# A nanobody at the edge of a bacterial H protein

Let us begin with a leucine. It sits on a strand of our target, a bacterial glycine cleavage system H protein, and offers an oily side chain in a neighborhood of charged ones. We will compare a series of nanobody variants against this surface. Every structure and binding effect here is a computed prediction, and none comes from an experiment.

Here is the target: MASDNVRTDRRYTKDHEWAKQENDLVVIGITAFAVEQLGDITLVNLDVKPGDTITAGTAFGTIESVKTLSDLFAPVSGKIQRVNADLESRPELVNDDCYGKAWMIEVVPSDQGELGTLMDPDAYVELLKTAAH

And here is the starting nanobody: QVQLVESGGGVVQPGRSLRLSCAASGFNPNIKYMGWYRQAPGKQRELVARIKLGDGYTNYADSVKGRFTISRDNSKNTMYLQMNSLKPEDTAVYYCAAIEQVTHYMYEKHWGQGTQVTVSS

This is the structural model for those sequences.
């Protein structure tokens, strides 16, 4: 079950994004649960480039399968440091390794408190238990 | 319920233009995007162009940038795809899509039946 596939080294949103602090950066992607809901990913469109500013809760891109589309919401505010250029040509990386190779954006956070407001792994597991019902 | 009817497809020579239309009926306020997708034989259906209904923001596949233009009139019931400088590689069935918000982050796609575009000498 994708609800059993939650990493303990990062924090989560109610919209199924993960945010992992790595030194001075926050790395962002989507969870195995989100991937399960979407199915086979056919398109990843990241609407940001290095140097752009993003605001927590706003969309930074979209991800699609044949039947569905999902917005990708920023978990934290900050400046885009890097965007994973591989995802547009190889969207199936999201199905293969959503927590590793399919990282989406790296952000220099502008508000240190925002990361602490996200769900820790235990809170996210609890969210998934109610979503599975 | 939303219904989508494409028109304007046909057979044209390379370098010519076509304009596709998509008439929507049964529109609801949760439809947040409309778009054109295409499917060539043996390939997956791919995005050609999409427009966000609220602000008009557009997104294009790289293969059509500078040649195709998505637009809609202010009535929000008809969407167009202007296809210029057509190439044989543009040959496909073209589908209109209405993209309905079903949760605050998830959308469901609704498809028309498609219109054939064939680019050949």
């Amino acid at each position: 079950m994708a609800s059993d596939n939650v990493r303990t080294d990062r924090r989560y949103t109610k919209d199924h994004e993960w945010a992992k602090q790595e030194n001075d950066l926050v790395v962002i992607g989507i969870t195995a649960f989100a991937v399960e809901q979407l199915g086979d990913i056919t398109l990843v469109n990241l609407d940001v480039k290095p140097g752009d500013t993003i605001t927590a809760g706003t969309a930074f891109g979209t991800i699609e399968s044949v039947k569905t589309l999902s917005d990708l919401f920023a978990p934290v505010s900050g400046k885009i440091q890097r965007v994973n250029a591989d995802l547009e040509s190889r969207p199936e990386l999201v199905n293969d390794d959503c927590y590793g190779k399919a990282w989406m954006i790296e952000v220099v956070p502008s508000d240190q408190g925002e990361l602490g407001t996200l769900m820790d792994p235990d809170a996210y597991v609890e969210l998934l238990k109610t979503a599975a019902h | 319920q939303v219904q989508l009817v494409e028109s304007g497809g046909g057979v044209v020579q390379p370098g010519r233009s076509l304009r596709l239309s998509c008439a929507a009926s049964g529109f609801n306020p949760n439809i947040k995007y409309m778009g054109w997708y295409r499917q060539a034989p043996g390939k997956q259906r791919e995005l050609v162009a999409r427009i966000k209904l609220g602000d008009g923001y557009t997104n294009y596949a790289d293969s059509v940038k500078g040649r195709f233009t998505i637009s809609r009139d202010n009535s929000k019931n008809t969407m167009y795809l202007q296809m210029n400088s057509l190439k044989p590689e543009d040959t496909a069935v073209y589908y209109c899509a209405a993209i309905e918000q079903v949760t605050h982050y998830m959308y469901e796609k609704h498809w028309g039946q498609g219109t054939q575009v064939t680019v050949s000498s």

Numbering runs sequentially along each chain, without an antibody scheme. Our leucine is target Leu69. The binder's CDR3 loop lies alongside it, pairing backbone to backbone with target Lys67, Leu69 and Asp71, while binder Tyr37 and Arg50 reach target Glu64.

## CDR3 along the target strand

For the p.Lys109Ile variant, predicted affinity stays about level with the start. In CDR3, Lys109 forms a salt bridge with target Glu64 and a hydrogen bond to the Ser65 backbone. Isoleucine gives up both, but keeps the backbone bond to target Lys67 and adds packing against Thr68 and Leu69, apparently an even trade. We stay with the start.

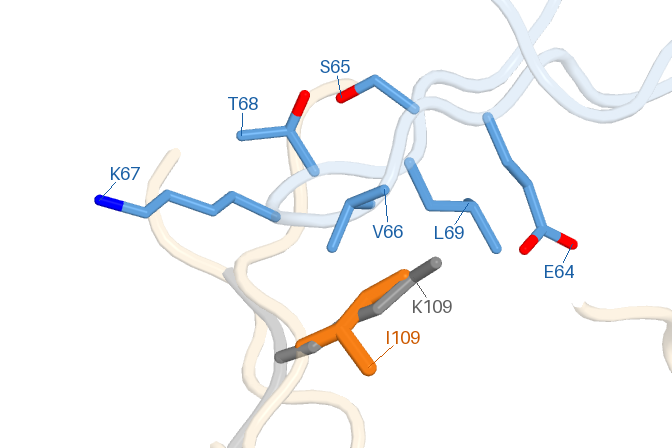
The p.Lys109Ile mutation, with the old side chain gray, the new one orange and target Glu64 through Leu69 blue. Here and below, any dashes link polar atoms that lie close in one sampled model; the text counts only contacts that most of the models share.

Provided p.Tyr107Lys is present, the binder's hold is predicted to remain much the same. Tyr107, also in CDR3, rests on target Leu69 and hydrogen-bonds to Asp71. Lysine lays its carbon chain on that leucine and forms a salt bridge with the aspartate, which may offset contacts lost by binder His104 and Tyr105. The mutation is not kept.

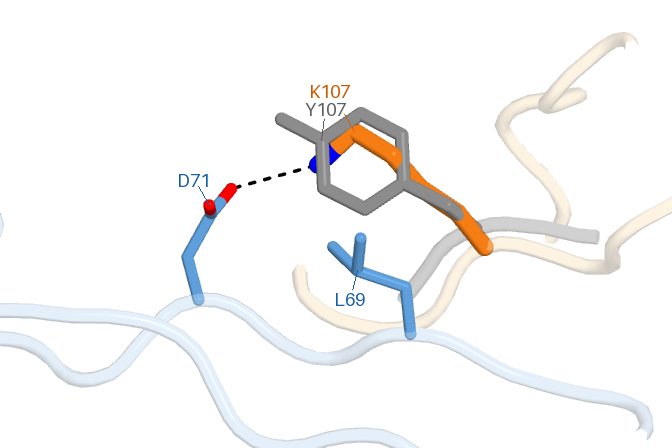
The p.Tyr107Lys mutation beside target Leu69 and Asp71.

For p.Glu108Asp, the model expects binding to hold about steady. This CDR3 glutamate only grazes target Lys67, and the shorter aspartate grazes Lys67 and Thr68. With the charge preserved and so little contact, there is probably little at stake, although binder His104 slips off target Phe73. The start remains our reference.

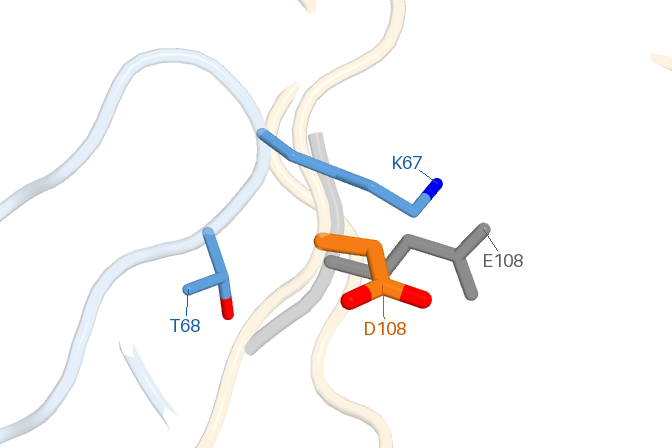
The p.Glu108Asp mutation near target Lys67 and Thr68.

With p.Tyr107Val, affinity is predicted to decrease sharply. The model cannot place this binder reliably, so we have no new contacts to read. Valine is short and nonpolar, and plausibly cannot cover target Leu69 while also bonding to Asp71, as tyrosine does.

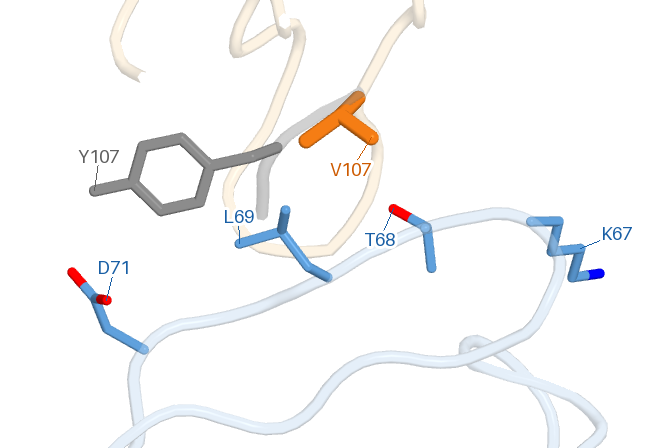
The p.Tyr107Val mutation with target Lys67, Thr68, Leu69 and Asp71.

For the p.His104Phe + p.Glu108Gln variant, predicted affinity falls relative to the best design so far. In CDR3, His104 hydrogen-bonds to Lys14 and Asp15 in a target loop. Phenylalanine cannot make those bonds and retains only the contact with target Phe73, while binder Gln108, like the glutamate, just brushes target Lys67. The lost bonds are a likely cause, but this trial does not separate the mutations.

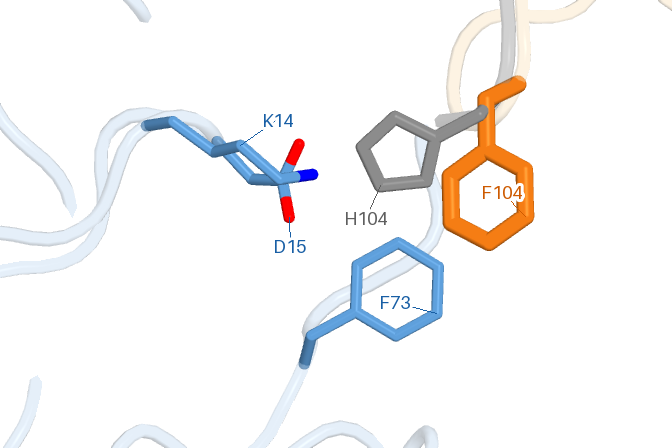
The p.His104Phe mutation among target Lys14, Asp15 and Phe73.

Provided p.Tyr105Asn + p.Tyr107Lys is present, the modelled grip scarcely changes. In CDR3, Asn105 preserves the tyrosine's backbone bonds to target Ser70 and Asp71, still touches Phe73, and adds a hydrogen bond to the Asp15 backbone. Binder Lys107 again engages target Leu69 and Asp71. Position 105 may work largely through its backbone. Neither mutation is carried forward.

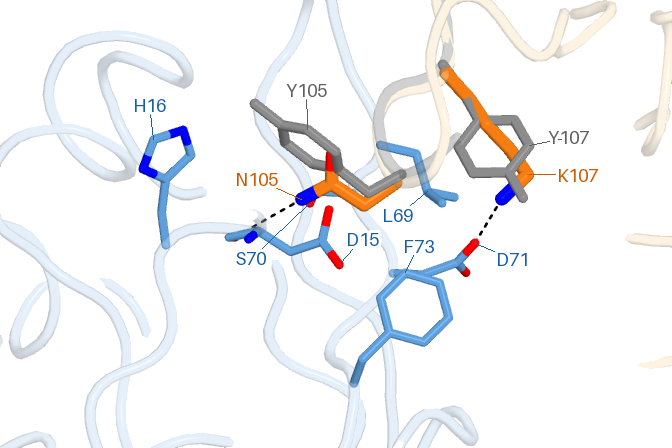
The p.Tyr105Asn + p.Tyr107Lys pair with target Asp15, Leu69, Ser70, Asp71 and Phe73.

## Around target Asp71 and Leu69

For p.Tyr33Lys, the model expects binding to rise. Tyr33, in CDR1, hardly reaches target Asp71, whereas lysine forms a salt bridge with it. A flexible, positive side chain seems to suit this acid well enough to outweigh the packing lost between binder Leu47 and target Leu43, and between binder His104 and target Phe73. This becomes the best design so far.

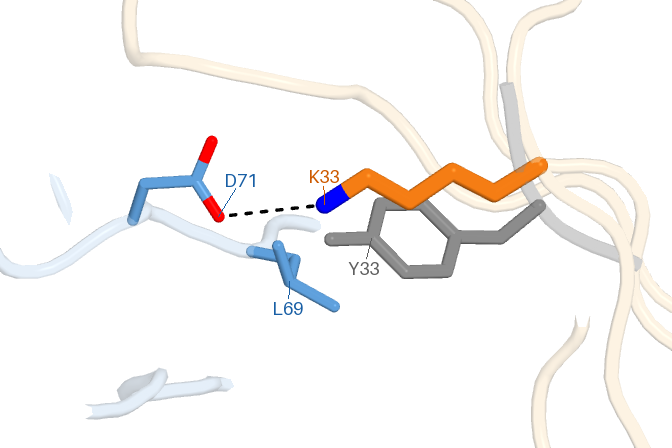
The p.Tyr33Lys mutation beside target Leu69 and Asp71.

If we add p.Ile99Met, affinity is predicted to increase. In the current design, Ile99 of CDR3 only skims target Leu69. Methionine, longer and unbranched, settles against it, and binder His104, Tyr105 and Lys109 gain packing too. A snugger nonpolar fit around the leucine is a reasonable explanation. We carry Met99 forward with Lys33.

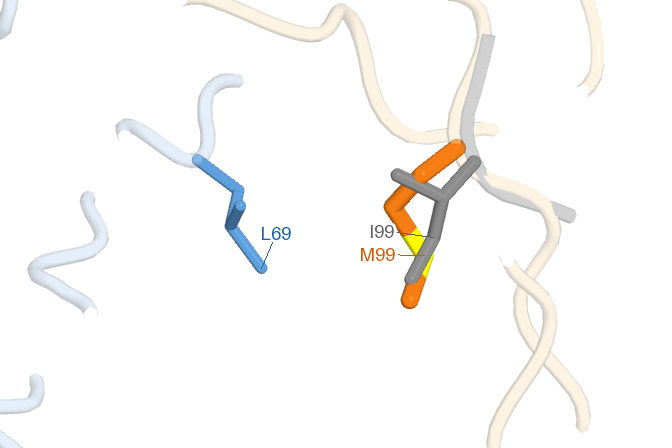
The p.Ile99Met mutation next to target Leu69.

## Around target Glu64

For the p.Lys109Tyr variant, predicted affinity falls far below that of the best design so far. Tyrosine replaces the salt bridge to target Glu64 with a hydrogen bond and loses the bonds to the Ser65 and Lys67 backbones. Binder Met99 leaves target Leu69, and binder Asp62 approaches the like-charged target Glu88. The bulky ring may be shifting the whole binder.

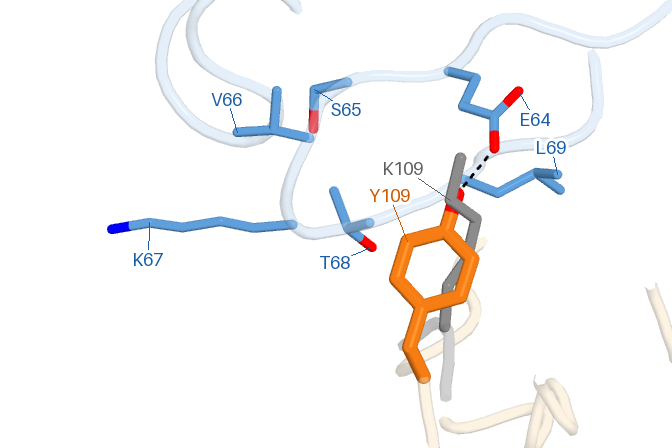
The p.Lys109Tyr mutation along target Glu64 through Leu69.

Provided p.Arg50Lys is present, the binder's hold is expected to loosen. Arg50, in CDR2, hydrogen-bonds to target Thr62, forms a salt bridge with Glu64 and leans on Leu69. Lysine keeps the Thr62 bond, but leaves the leucine and pairs with target Asp47 instead of Glu64. Charge alone appears insufficient, perhaps because arginine's broad tip can serve neighboring partners together.

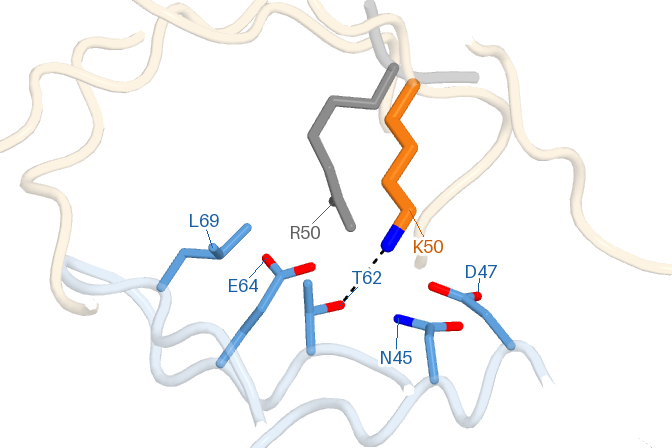
The p.Arg50Lys mutation with target Asp47, Thr62, Glu64 and Leu69.

For p.Arg50Gln, the model expects binding to fall. Shorter and neutral, glutamine loses the bond to target Thr62 and makes only glancing contact with Glu64 and Leu69. Both replacements give up the Glu64 salt bridge and the leucine contact, which suggests why arginine is preferred.

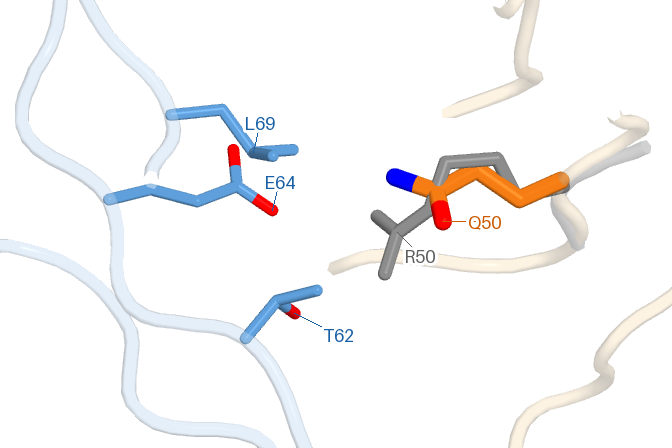
The p.Arg50Gln mutation with target Thr62, Glu64 and Leu69.

In the event of p.Lys109Trp, predicted affinity decreases steeply. Tryptophan lies against target Glu64, Thr68 and Leu69, but makes none of lysine's polar links, including the backbone pairing with Lys67. As with tyrosine, binder Met99 loses target Leu69 and binder Asp62 nears target Glu88. Large rings here seem to pry the paired backbones apart.

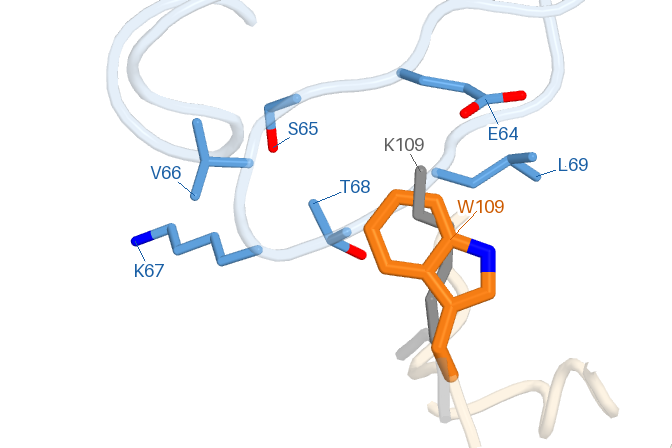
The p.Lys109Trp mutation along target Glu64 through Leu69.

## The middle of the paired strand

For the p.Tyr107Lys variant, now built on Lys33 and Met99, predicted affinity falls far below that of the best design so far. Lysine keeps the backbone bond to target Leu69 and forms a salt bridge with Asp71, but this time loses the packing against the leucine. It may also compete with binder Lys33 for the aspartate. Notice that a mutation tolerated in one setting can be costly in another.

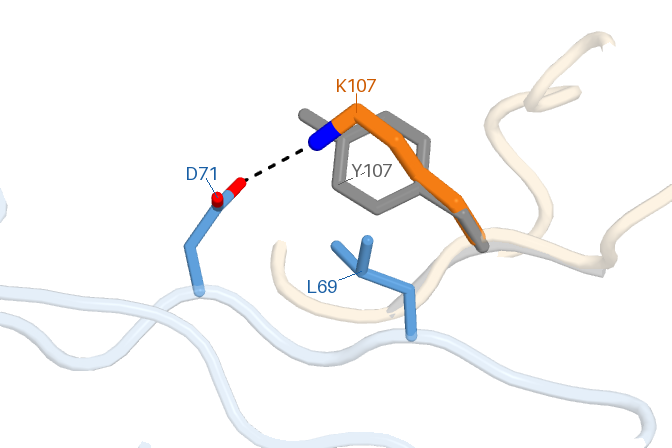
The p.Tyr107Lys mutation with target Leu69 and Asp71.

Provided p.Tyr107Trp is present, the modelled hold loosens. Tryptophan reproduces tyrosine's contacts with target Leu69 and Asp71, so the local picture does not explain the result. Farther away, binder Arg50 loses target Thr62 and Leu69, and binder Asn59 loses its bond to target Asp47. Accommodating the larger ring may displace CDR2.

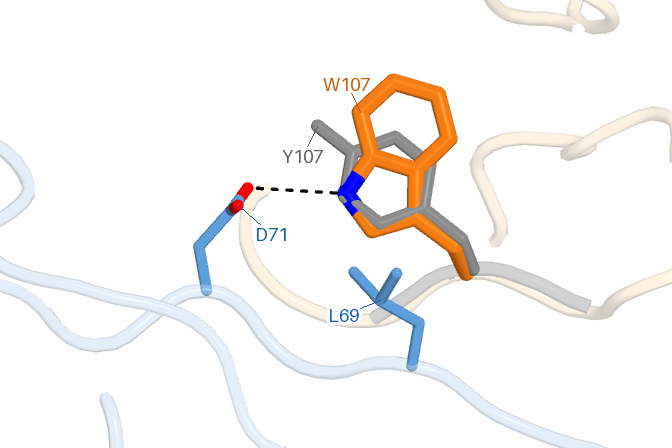
The p.Tyr107Trp mutation beside target Leu69 and Asp71.

For p.Tyr107Ile, the model expects binding to fall a long way. No dependable arrangement of the complex emerges, so any reason is tentative. Like valine, isoleucine branches close to the backbone and has nothing to replace tyrosine's hydrogen bond to target Asp71.

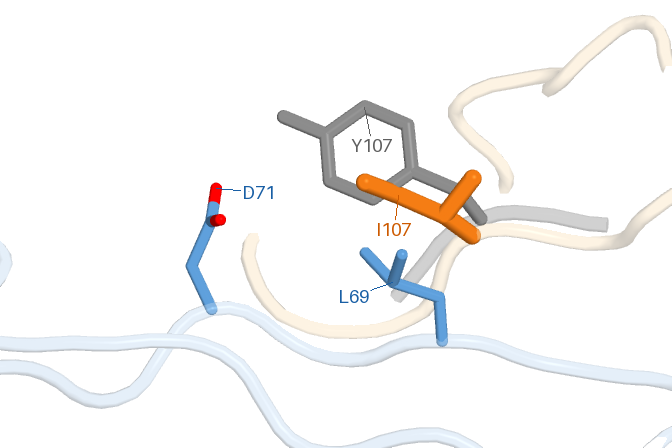
The p.Tyr107Ile mutation with target Leu69 and Asp71.

## Across the face from target Thr62 to Asp71

With p.Val102Leu + p.Lys109Ile, affinity is predicted to increase. Neither valine nor leucine at CDR3 position 102 makes lasting contact with the target. Ile109 gives up lysine's salt bridge, but fits against target Glu64, Lys67, Thr68 and Leu69 and, unlike the rings, preserves the Lys67 backbone bond. Isoleucine alone made little difference in the starting design, so we cannot tell whether the gain comes from Leu102, the changed surroundings or the combination. Both mutations join the best design so far.

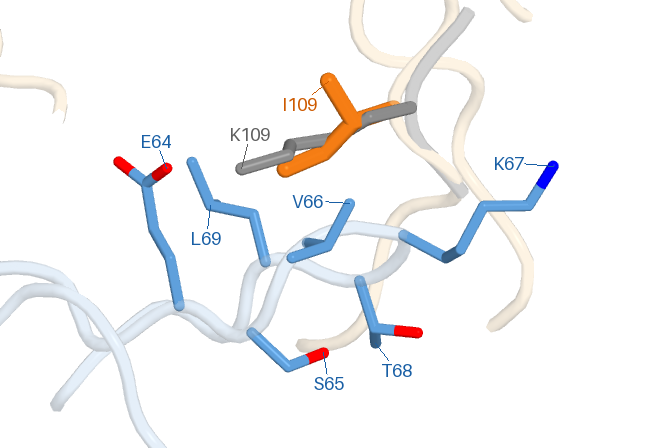
The p.Lys109Ile mutation along target Glu64 through Leu69.

For the p.Arg50Tyr + p.Ile109Tyr variant, predicted affinity falls heavily relative to that design. The model finds no trustworthy placement for the binder. Tyrosine cannot reproduce arginine's salt bridge with target Glu64, and a ring at binder position 109 has already been seen to disrupt pairing with target Lys67. Either mutation, or both, could be responsible.

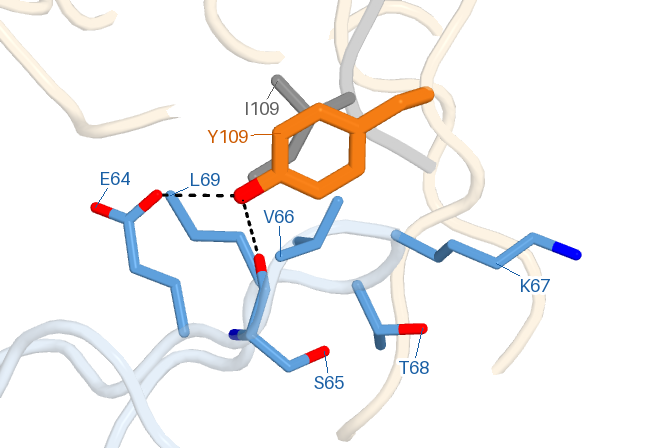
The p.Ile109Tyr mutation with target Glu64 through Leu69.

Provided p.Tyr107Leu is present, the binder's hold is predicted to loosen greatly. Leucine retains the backbone bond to target Leu69, but loses tyrosine's packing and its hydrogen bond to Asp71. Nearby, binder Tyr105 lets go of target Gln37 and Phe73. Backbone pairing alone seems too little at position 107, and we keep the tyrosine.

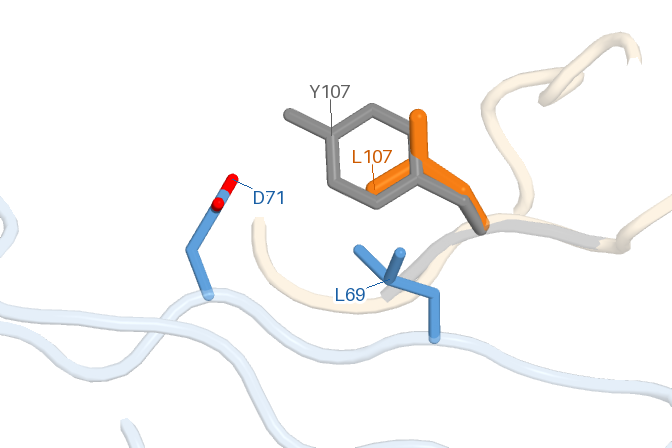
The p.Tyr107Leu mutation beside target Leu69 and Asp71.

## The whole interface

The best design overall carries p.Tyr33Lys + p.Ile99Met + p.Val102Leu + p.Lys109Ile. It is predicted to bind far better than the start, and its interface is modelled with confidence.

Here is its sequence: QVQLVESGGGVVQPGRSLRLSCAASGFNPNIKKMGWYRQAPGKQRELVARIKLGDGYTNYADSVKGRFTISRDNSKNTMYLQMNSLKPEDTAVYYCAAMEQLTHYMYEIHWGQGTQVTVSS

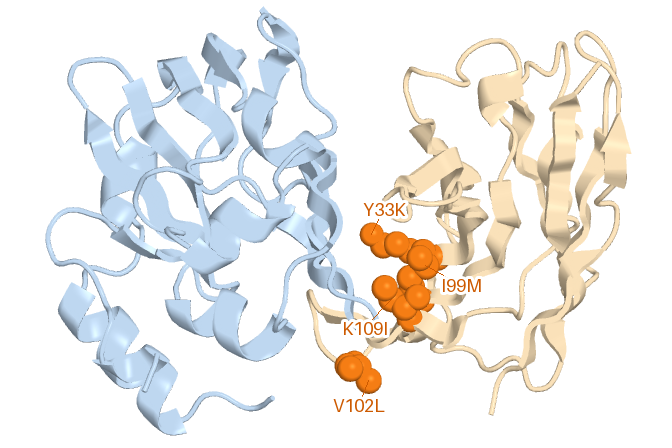
The final complex, with the target pale blue, the binder pale orange and side chains that differ from the start as orange spheres.

So what does this target want? The predictions favor a CDR3 backbone paired with target Lys67, Leu69 and Asp71, and side chains gathered around that leucine. On the binder, this means a flexible methionine at 99, a tyrosine at 107 that also bonds to target Asp71, and a nonaromatic residue at 109, with isoleucine doing best in the company of Leu102.

Around that center, they favor partners for the target's acids: binder Lys33 for Asp71, binder Arg50 and Tyr37 for Glu64, and probably a hydrogen-bonding residue such as binder His104 for Asp15. They disfavor large rings at 109 and the tested replacements for Arg50. At 107, they disfavor branched aliphatic side chains, lysine once Lys33 and Met99 are present, and, less severely, tryptophan.